# Designing a nanobody against a DUF3791 protein

The target, a DUF3791 domain-containing protein from Bacteroidales: MSLRISSDEELKTIFVSSCIETVANHLECSASDVYLRMQRVGFIEGYIWKYYDTLHTQSREYVLDDVLEALNNWEKVKITNNKDT

The starting nanobody: EVQLLESGGGLVQAGDSLRLSCAASGRSISRLSVGWFRQAPGKEREFVAAISLDGDETYYADSVKGRFTISRDNAKNTVYLQMNSLKPEDTAIYYCAAVVPPPLDGLPSEEFYNYWGQGTQVTVSS

Computed backbone of the complex, before any changes:
């Protein structure tokens, strides 16, 4: 078995999984529930992946607070945009 | 906690320029999207301009496009609104607002901003 250096995409995938687990542990719910909540609003690619470079350098506590606040904002916008005017 | 303080308002004549400042404390603006809103007497508060946290994306209301410029200075933790060619219709209280970035199509909608300043008055006489 040979070792390979992880690509940027692999590192971002690991970070996304870490964010999901950190949020799930904080909210005391399953990781799959958090994943589905994020997927519904496009949060994984639109926020976590997009801002990986600045997020992964922050403390775990900072990332948790940032991600939770951002996810709530994403849900507000996506839910509001489903309303007819 | 984020606290925002607007400054730079005042009385000016039509055609003049004015620069508003929004100084943030409690959190770095490098992690925030920032917007300017305004409320004229007897009217609802309306969107003026917004800038994304990375500074690459700016949004302007049609009524100010080409005259107003939003910018950020992360070292001073401050966002600016440069207002040129001011008109009496620009008379309003101007509010700075901030949020951990929503999707970009949410930036013009005031309901998604979590942190608000107290406002600064801009009065443009003819």
């Amino acid at each position: 078995m040979s070792l390979r250096i992880s690509s940027d995409e692999e590192l971002k995938t690991i970070f996304v999984s870490s964010c999901i687990e950190t949020v799930a542990n904080h909210l005391e719910c399953s990781a799959s529930d958090v994943y589905l909540r994020m997927q519904r609003v496009g949060f994984i690619e639109g926020y976590i992946w997009k801002y990986y470079d600045t997020l992964h350098t922050q403390s775990r506590e900072y990332v948790l607070d940032d991600v939770l606040e951002a996810l709530n904002n994403w849900e507000k916008v996506k839910i509001t945009n489903n309303k007819d005017t | 906690e984020v606290q925002l303080l607007e400054s730079g308002g005042g009385l000016v004549q039509a055609g003049d320029s004015l620069r508003l400042s929004c100084a943030a404390s409690g959190r770095s603006i490098s992690r925030l999207s920032v917007g300017w809103f305004r409320q004229a007497p007897g009217k609802e508060r309306e969107f003026v301009a917004a800038i994304s946290l990375d500074g690459d994306e700016t949004y302007y209301a049609d009524s100010v496009k080409g005259r107003f410029t939003i910018s950020r200075d992360n070292a001073k933790n401050t966002v600016y609104l440069q207002m040129n060619s001011l008109k009496p219709e620009d008379t309003a209280i101007y509010y700075c607002a901030a949020v951990v970035p929503p999707p970009l199509d949410g930036l013009p909608s005031e309901e998604f901003y979590n942190y608000w300043g107290q406002g600064t008055q801009v009065t443009v006489s003819s």

The site is a helical surface of the target, with aromatic residues (Y47, Y51, Y62, W74), acidic residues (D65, D66, E69, D84) and neighbors such as N73, K76 and V77. All structures and outcomes here are computed, and none has been measured.

Numbering is sequential along each chain, not by an antibody scheme. Mutations are always in the binder, and each design is compared with the parent sequence, the best one so far. The starting nanobody cannot be placed reliably on the target, so its contacts are unknown.

## Design 1

Problem: In CDR3, V99->E adds a negative charge and P102->A removes a rigid ring. How does the design rank?

Solution: It ranks lower, and the parent stays. Neither sequence has a dependable pose, so contacts offer no explanation.

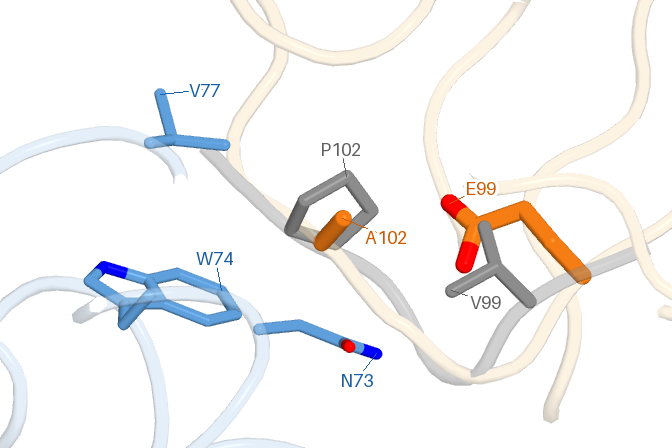
V99->E and P102->A with target N73, W74 and V77; close-ups show old side chains in gray, new ones in orange and target residues in blue. In every panel, a dashed line is a polar contact in that particular model; the text goes by what most predictions agree on, which may be fewer bonds.

## Design 2

Problem: P103->L and D105->T remove a proline and an acid from CDR3. What is the predicted effect?

Solution: The pair is expected to hurt and is dropped. The binder's position remains uncertain, leaving the cause unclear.

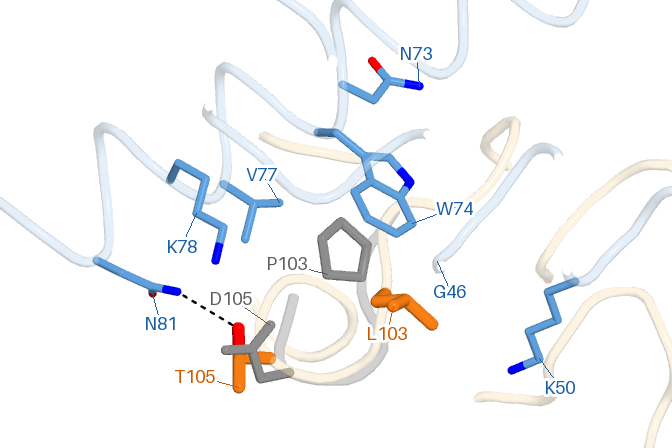
P103->L and D105->T with target K50, W74, V77 and K78.

## Design 3

Problem: CDR3 gains one aromatic ring through P101->F and loses another through Y115->V. How does the trade fare?

Solution: It is predicted to weaken binding and is not kept. There are still no trustworthy contacts to interpret.

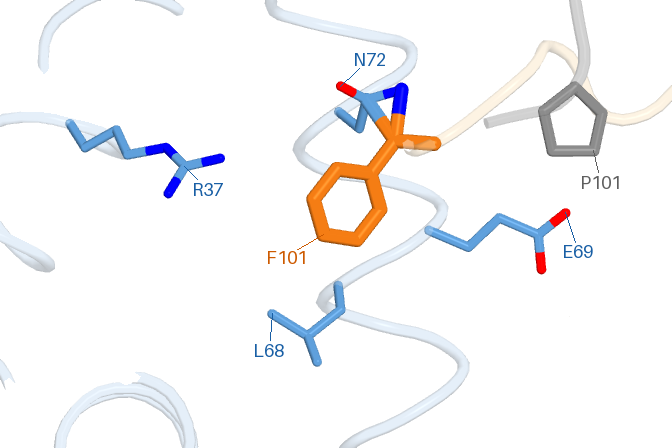
P101->F with target R37, L68, E69 and N72, the old binder superposed on the new pose.

## Design 4

Problem: R31->K keeps a positive charge in CDR1, while P103->L loosens the CDR3 backbone. What happens?

Solution: This design also ranks lower and is discarded. With its placement unresolved, neither mutation can be singled out.

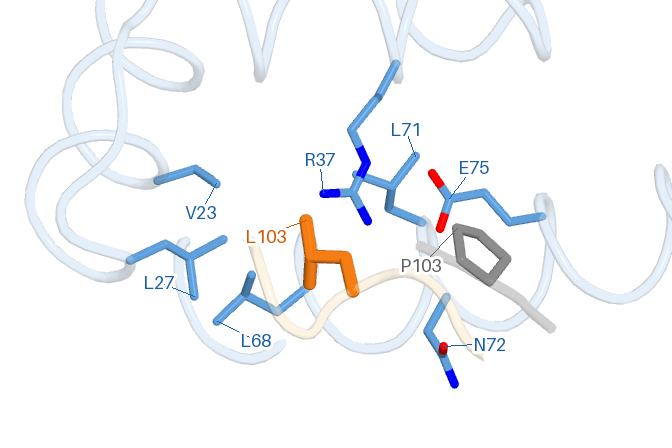
P103->L with target L27, R37, L68 and L71, the old binder superposed on the new pose.

## Design 5

Problem: L53->I reshapes a hydrophobic CDR2 side chain, and P103->Y puts an aromatic ring in CDR3. Better or worse?

Solution: The combination is predicted to be deleterious, so the parent stands. No clear pose emerges to say why.

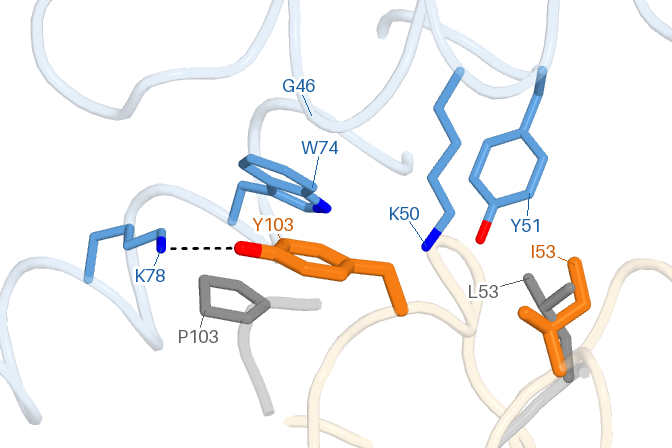
L53->I and P103->Y with target K50, Y51 and W74, the old binder superposed on the new pose.

## Design 6

Problem: P101->R and F112->Y add a positive charge and a hydroxyl to CDR3. What do they do?

Solution: They are predicted to impair binding and are set aside. The pose is again too uncertain to supply a reason.

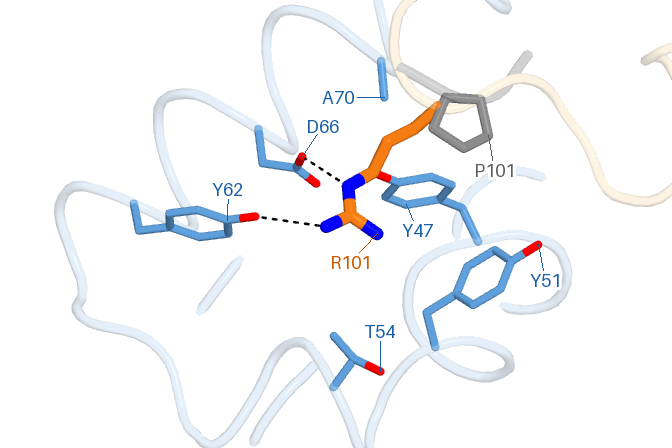
P101->R with target Y47, Y51, Y62 and D66.

## Design 7

Problem: R27->K swaps basic residues in CDR1, and L53->K makes a hydrophobic CDR2 position basic. How does this compare?

Solution: It ranks far higher and becomes the parent. The binder now has a well-defined pose, with K27 forming salt bridges to target D65 and E69, and K53 lying against target Y51. Lysine may suit position 53 because its hydrocarbon stem can cover a ring while its tip stays hydrated, though the two mutations are not tested separately.

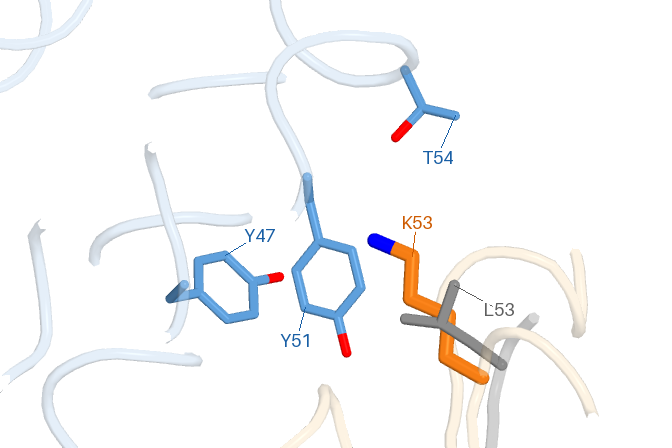
L53->K with target Y47, Y51 and T54.

## Design 8

Problem: K27->R and R31->W both alter CDR1. K27 pairs with target D65 and E69. R31 bridges to target D65 and D66, rests against Y62 and D66, and hydrogen bonds to Y62. What follows?

Solution: The pair is predicted to impair binding severely and is rejected. The defined pose disappears. Tryptophan cannot replace arginine's salt bridges, making R31->W the likelier cause, since position 27 stays positive.

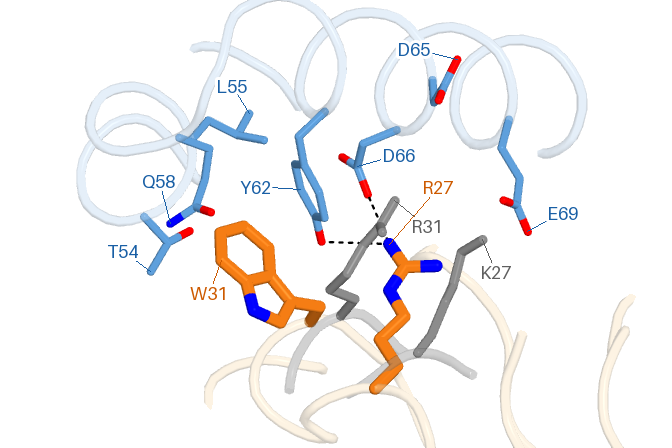
K27->R and R31->W with target Y62, D65, D66 and E69.

## Design 9

Problem: P102->E and F112->M change CDR3. P102 only grazes target N73, W74 and V77, while F112 sits against target K76, V77 and T80. What is expected?

Solution: The design ranks much lower, and the parent is retained. It no longer docks reliably. Glutamate may be unwelcome beside a largely hydrophobic patch, or flexible methionine may replace the flat ring poorly.

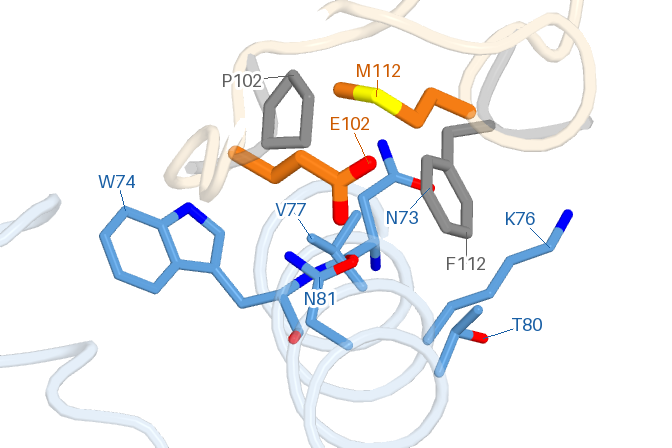
P102->E and F112->M with target W74, K76, V77 and T80, the variant superposed on the parent's pose.

## Design 10

Problem: S109->R and E111->R make CDR3 more positive. S109 has no lasting target contact, and E111 makes a backbone hydrogen bond to target K76. How does it go?

Solution: The mutations are expected to hurt greatly and are not adopted. The pose becomes uncertain. The old contacts do not explain this, since arginine could keep a backbone bond.

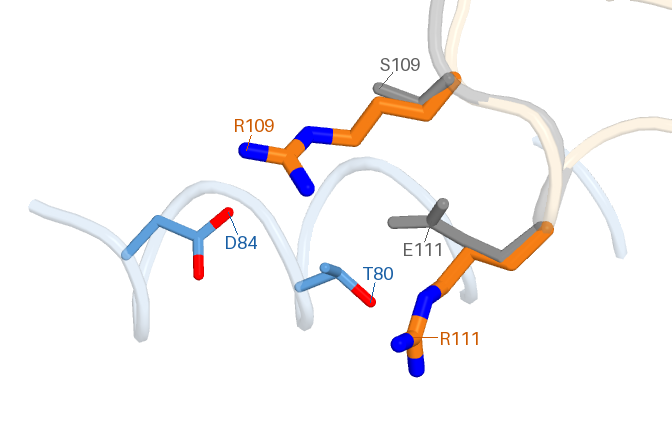
S109->R and E111->R with target T80 and D84, the variant superposed on the parent's pose.

## Design 11

Problem: D54->L in CDR2 accompanies E111->R in CDR3. D54 just brushes target Y51, and E111 has its backbone bond to target K76. What is the result?

Solution: This pair is predicted to improve binding, and both mutations carry forward. L54 settles against target Y51, while R111 keeps the backbone bond and adds a salt bridge to target D84. Leucine plausibly suits an aromatic surface better than aspartate does, and the charge reversal complements D84. Either could account for the gain.

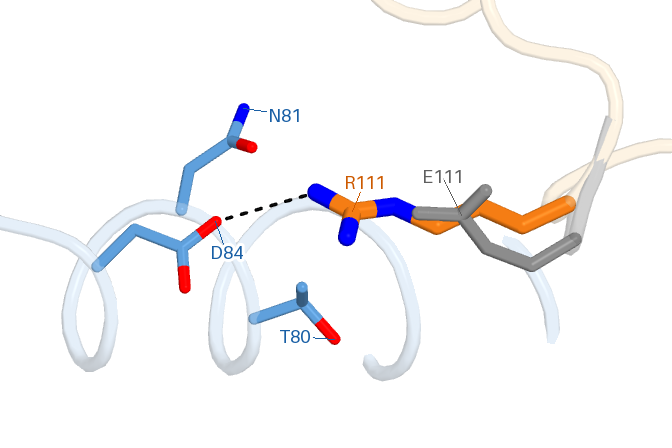
E111->R with target T80, N81 and D84.

## Design 12

Problem: P103->L and L104->M change neighboring CDR3 residues. P103 nestles against target W74, V77 and K78, whereas L104 scarcely reaches target K50. Where does this rank?

Solution: It ranks far lower, so the parent is unchanged. No reliable pose survives. Proline may both shape the loop and fit against target W74. Every design replacing P103 has ranked lower, though always with a second mutation.

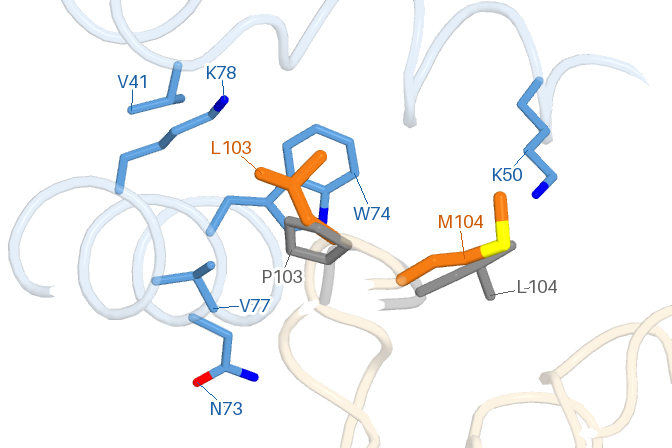
P103->L and L104->M with target K50, W74, V77 and K78.

## Design 13

Problem: R31->F and F112->W install new aromatic rings. R31 contacts target Y62 and bridges to D65 and D66, while F112 covers target K76, V77 and T80. What do the predictions say?

Solution: The pair is predicted to be strongly deleterious and is dropped. The binder loses its clear placement. As in design 8, an aromatic residue at 31 cannot pair with the target's acids, and tryptophan may also be too bulky at 112.

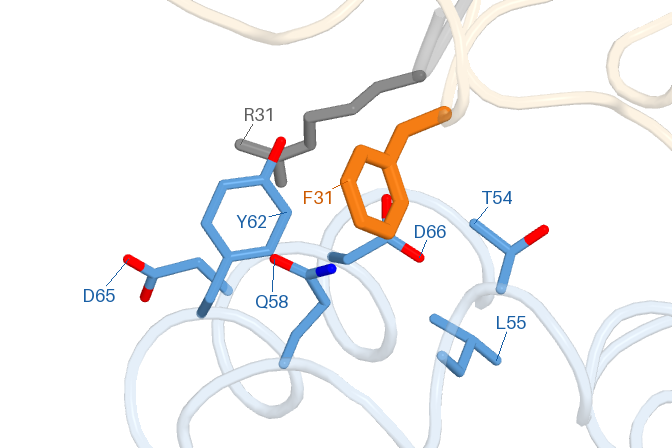
R31->F with target Y62, D65 and D66.

## Design 14

Problem: G106->A adds a methyl group to CDR3, and N114->D adds a charge. G106 makes no consistent contact, while N114 hydrogen bonds to target N73. What is the net effect?

Solution: The combination is expected to help and becomes the parent. A106 now touches target V77. D114 loses the hydrogen bond and sits near the like-charged target E69, which looks unfavorable. Alanine's hydrophobic contact and stiffer backbone may outweigh that cost, but neither mutation is isolated.

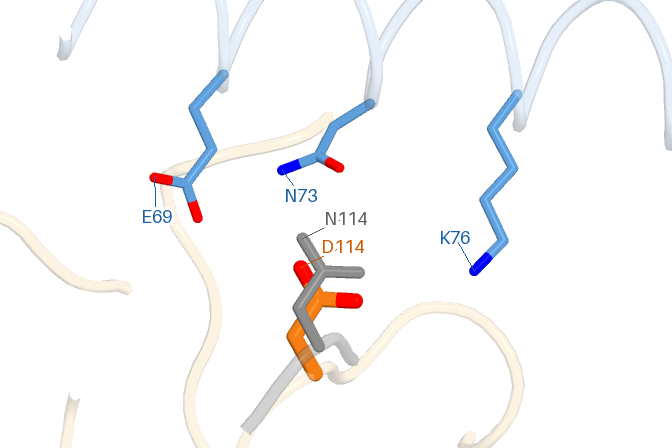
N114->D with target E69, N73 and K76.

## Design 15

Problem: K27->R and L32->Y in CDR1 join S109->R in CDR3. K27 bridges to target D65 and E69, and neither L32 nor S109 steadily touches the target. How does the trio fare?

Solution: It is predicted to strengthen binding, and all three mutations are kept. R109 hydrogen bonds to target N81 and bridges to D84. R27 keeps only the D65 bridge, and Y32 makes no steady contact. Elsewhere, binder K53 gains a hydrogen bond to target T54, and binder V100 meets target Y47.

The new polar contacts may explain the gain. R109 and R111 also appeared together in design 10, so their effect seems to depend on the surrounding sequence.

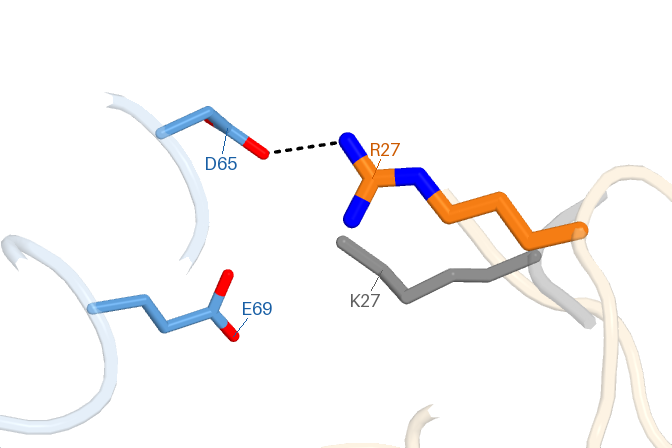
K27->R with target D65 and E69.

## Design 16

Problem: K53->P and L54->D alter CDR2. Both old side chains lie against target Y51, and K53 also contacts and hydrogen bonds to target T54. What happens?

Solution: The mutations are predicted to weaken binding, and the parent stays. P53 still touches target Y51 but loses T54, and D54 has no stable contact. Binder E57 gains a salt bridge to target K50, which apparently does not make up for the lost packing and hydrogen bond.

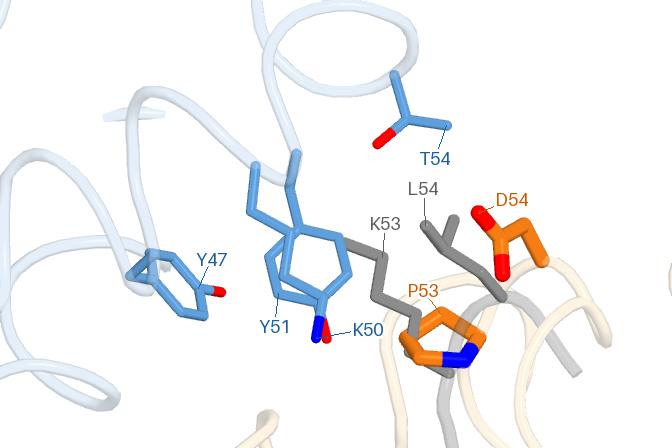
K53->P and L54->D with target Y47, K50, Y51 and T54.

## What this target wants

Design 15 is the best overall, ranking far above the start with a confidently predicted interface. It carries L32->Y, L53->K, D54->L, G106->A, S109->R, E111->R and N114->D, and position 27 is back to arginine.

Its sequence: EVQLLESGGGLVQAGDSLRLSCAASGRSISRYSVGWFRQAPGKEREFVAAISKLGDETYYADSVKGRFTISRDNAKNTVYLQMNSLKPEDTAIYYCAAVVPPPLDALPRERFYDYWGQGTQVTVSS

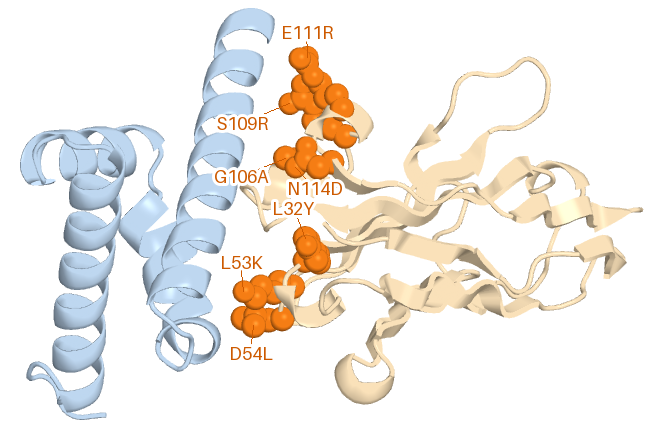
The final complex, with the target in pale blue, the binder in pale orange and side chains that differ from the start as orange spheres.

The predictions favor positive binder residues facing the target's acids: lysine or arginine at 27 by D65, arginine at 31 by D65 and D66, and an arginine reaching D84, supplied finally by position 109. In CDR2, they favor K53 and L54, whose hydrocarbon portions cover target Y51, with K53 also bonding to target T54.

In CDR3, the favored surface is compact and hydrophobic. Binder V100 and P101 lie against target Y47 and make backbone hydrogen bonds to N73 and W74, respectively. Binder P103 fits against target W74 and V77, A106 touches V77, and F112 covers K76, V77 and T80. Binder Y115 hydrogen bonds to target E69, while the nearby binder D114 is tolerated without being shown to help.

Since mutations always come in groups, the cautions apply to combinations. The predictions disfavor designs that put an aromatic residue at 31, replace the prolines at 101 to 103 or the phenylalanine at 112, or trade K53 and L54 for proline and aspartate.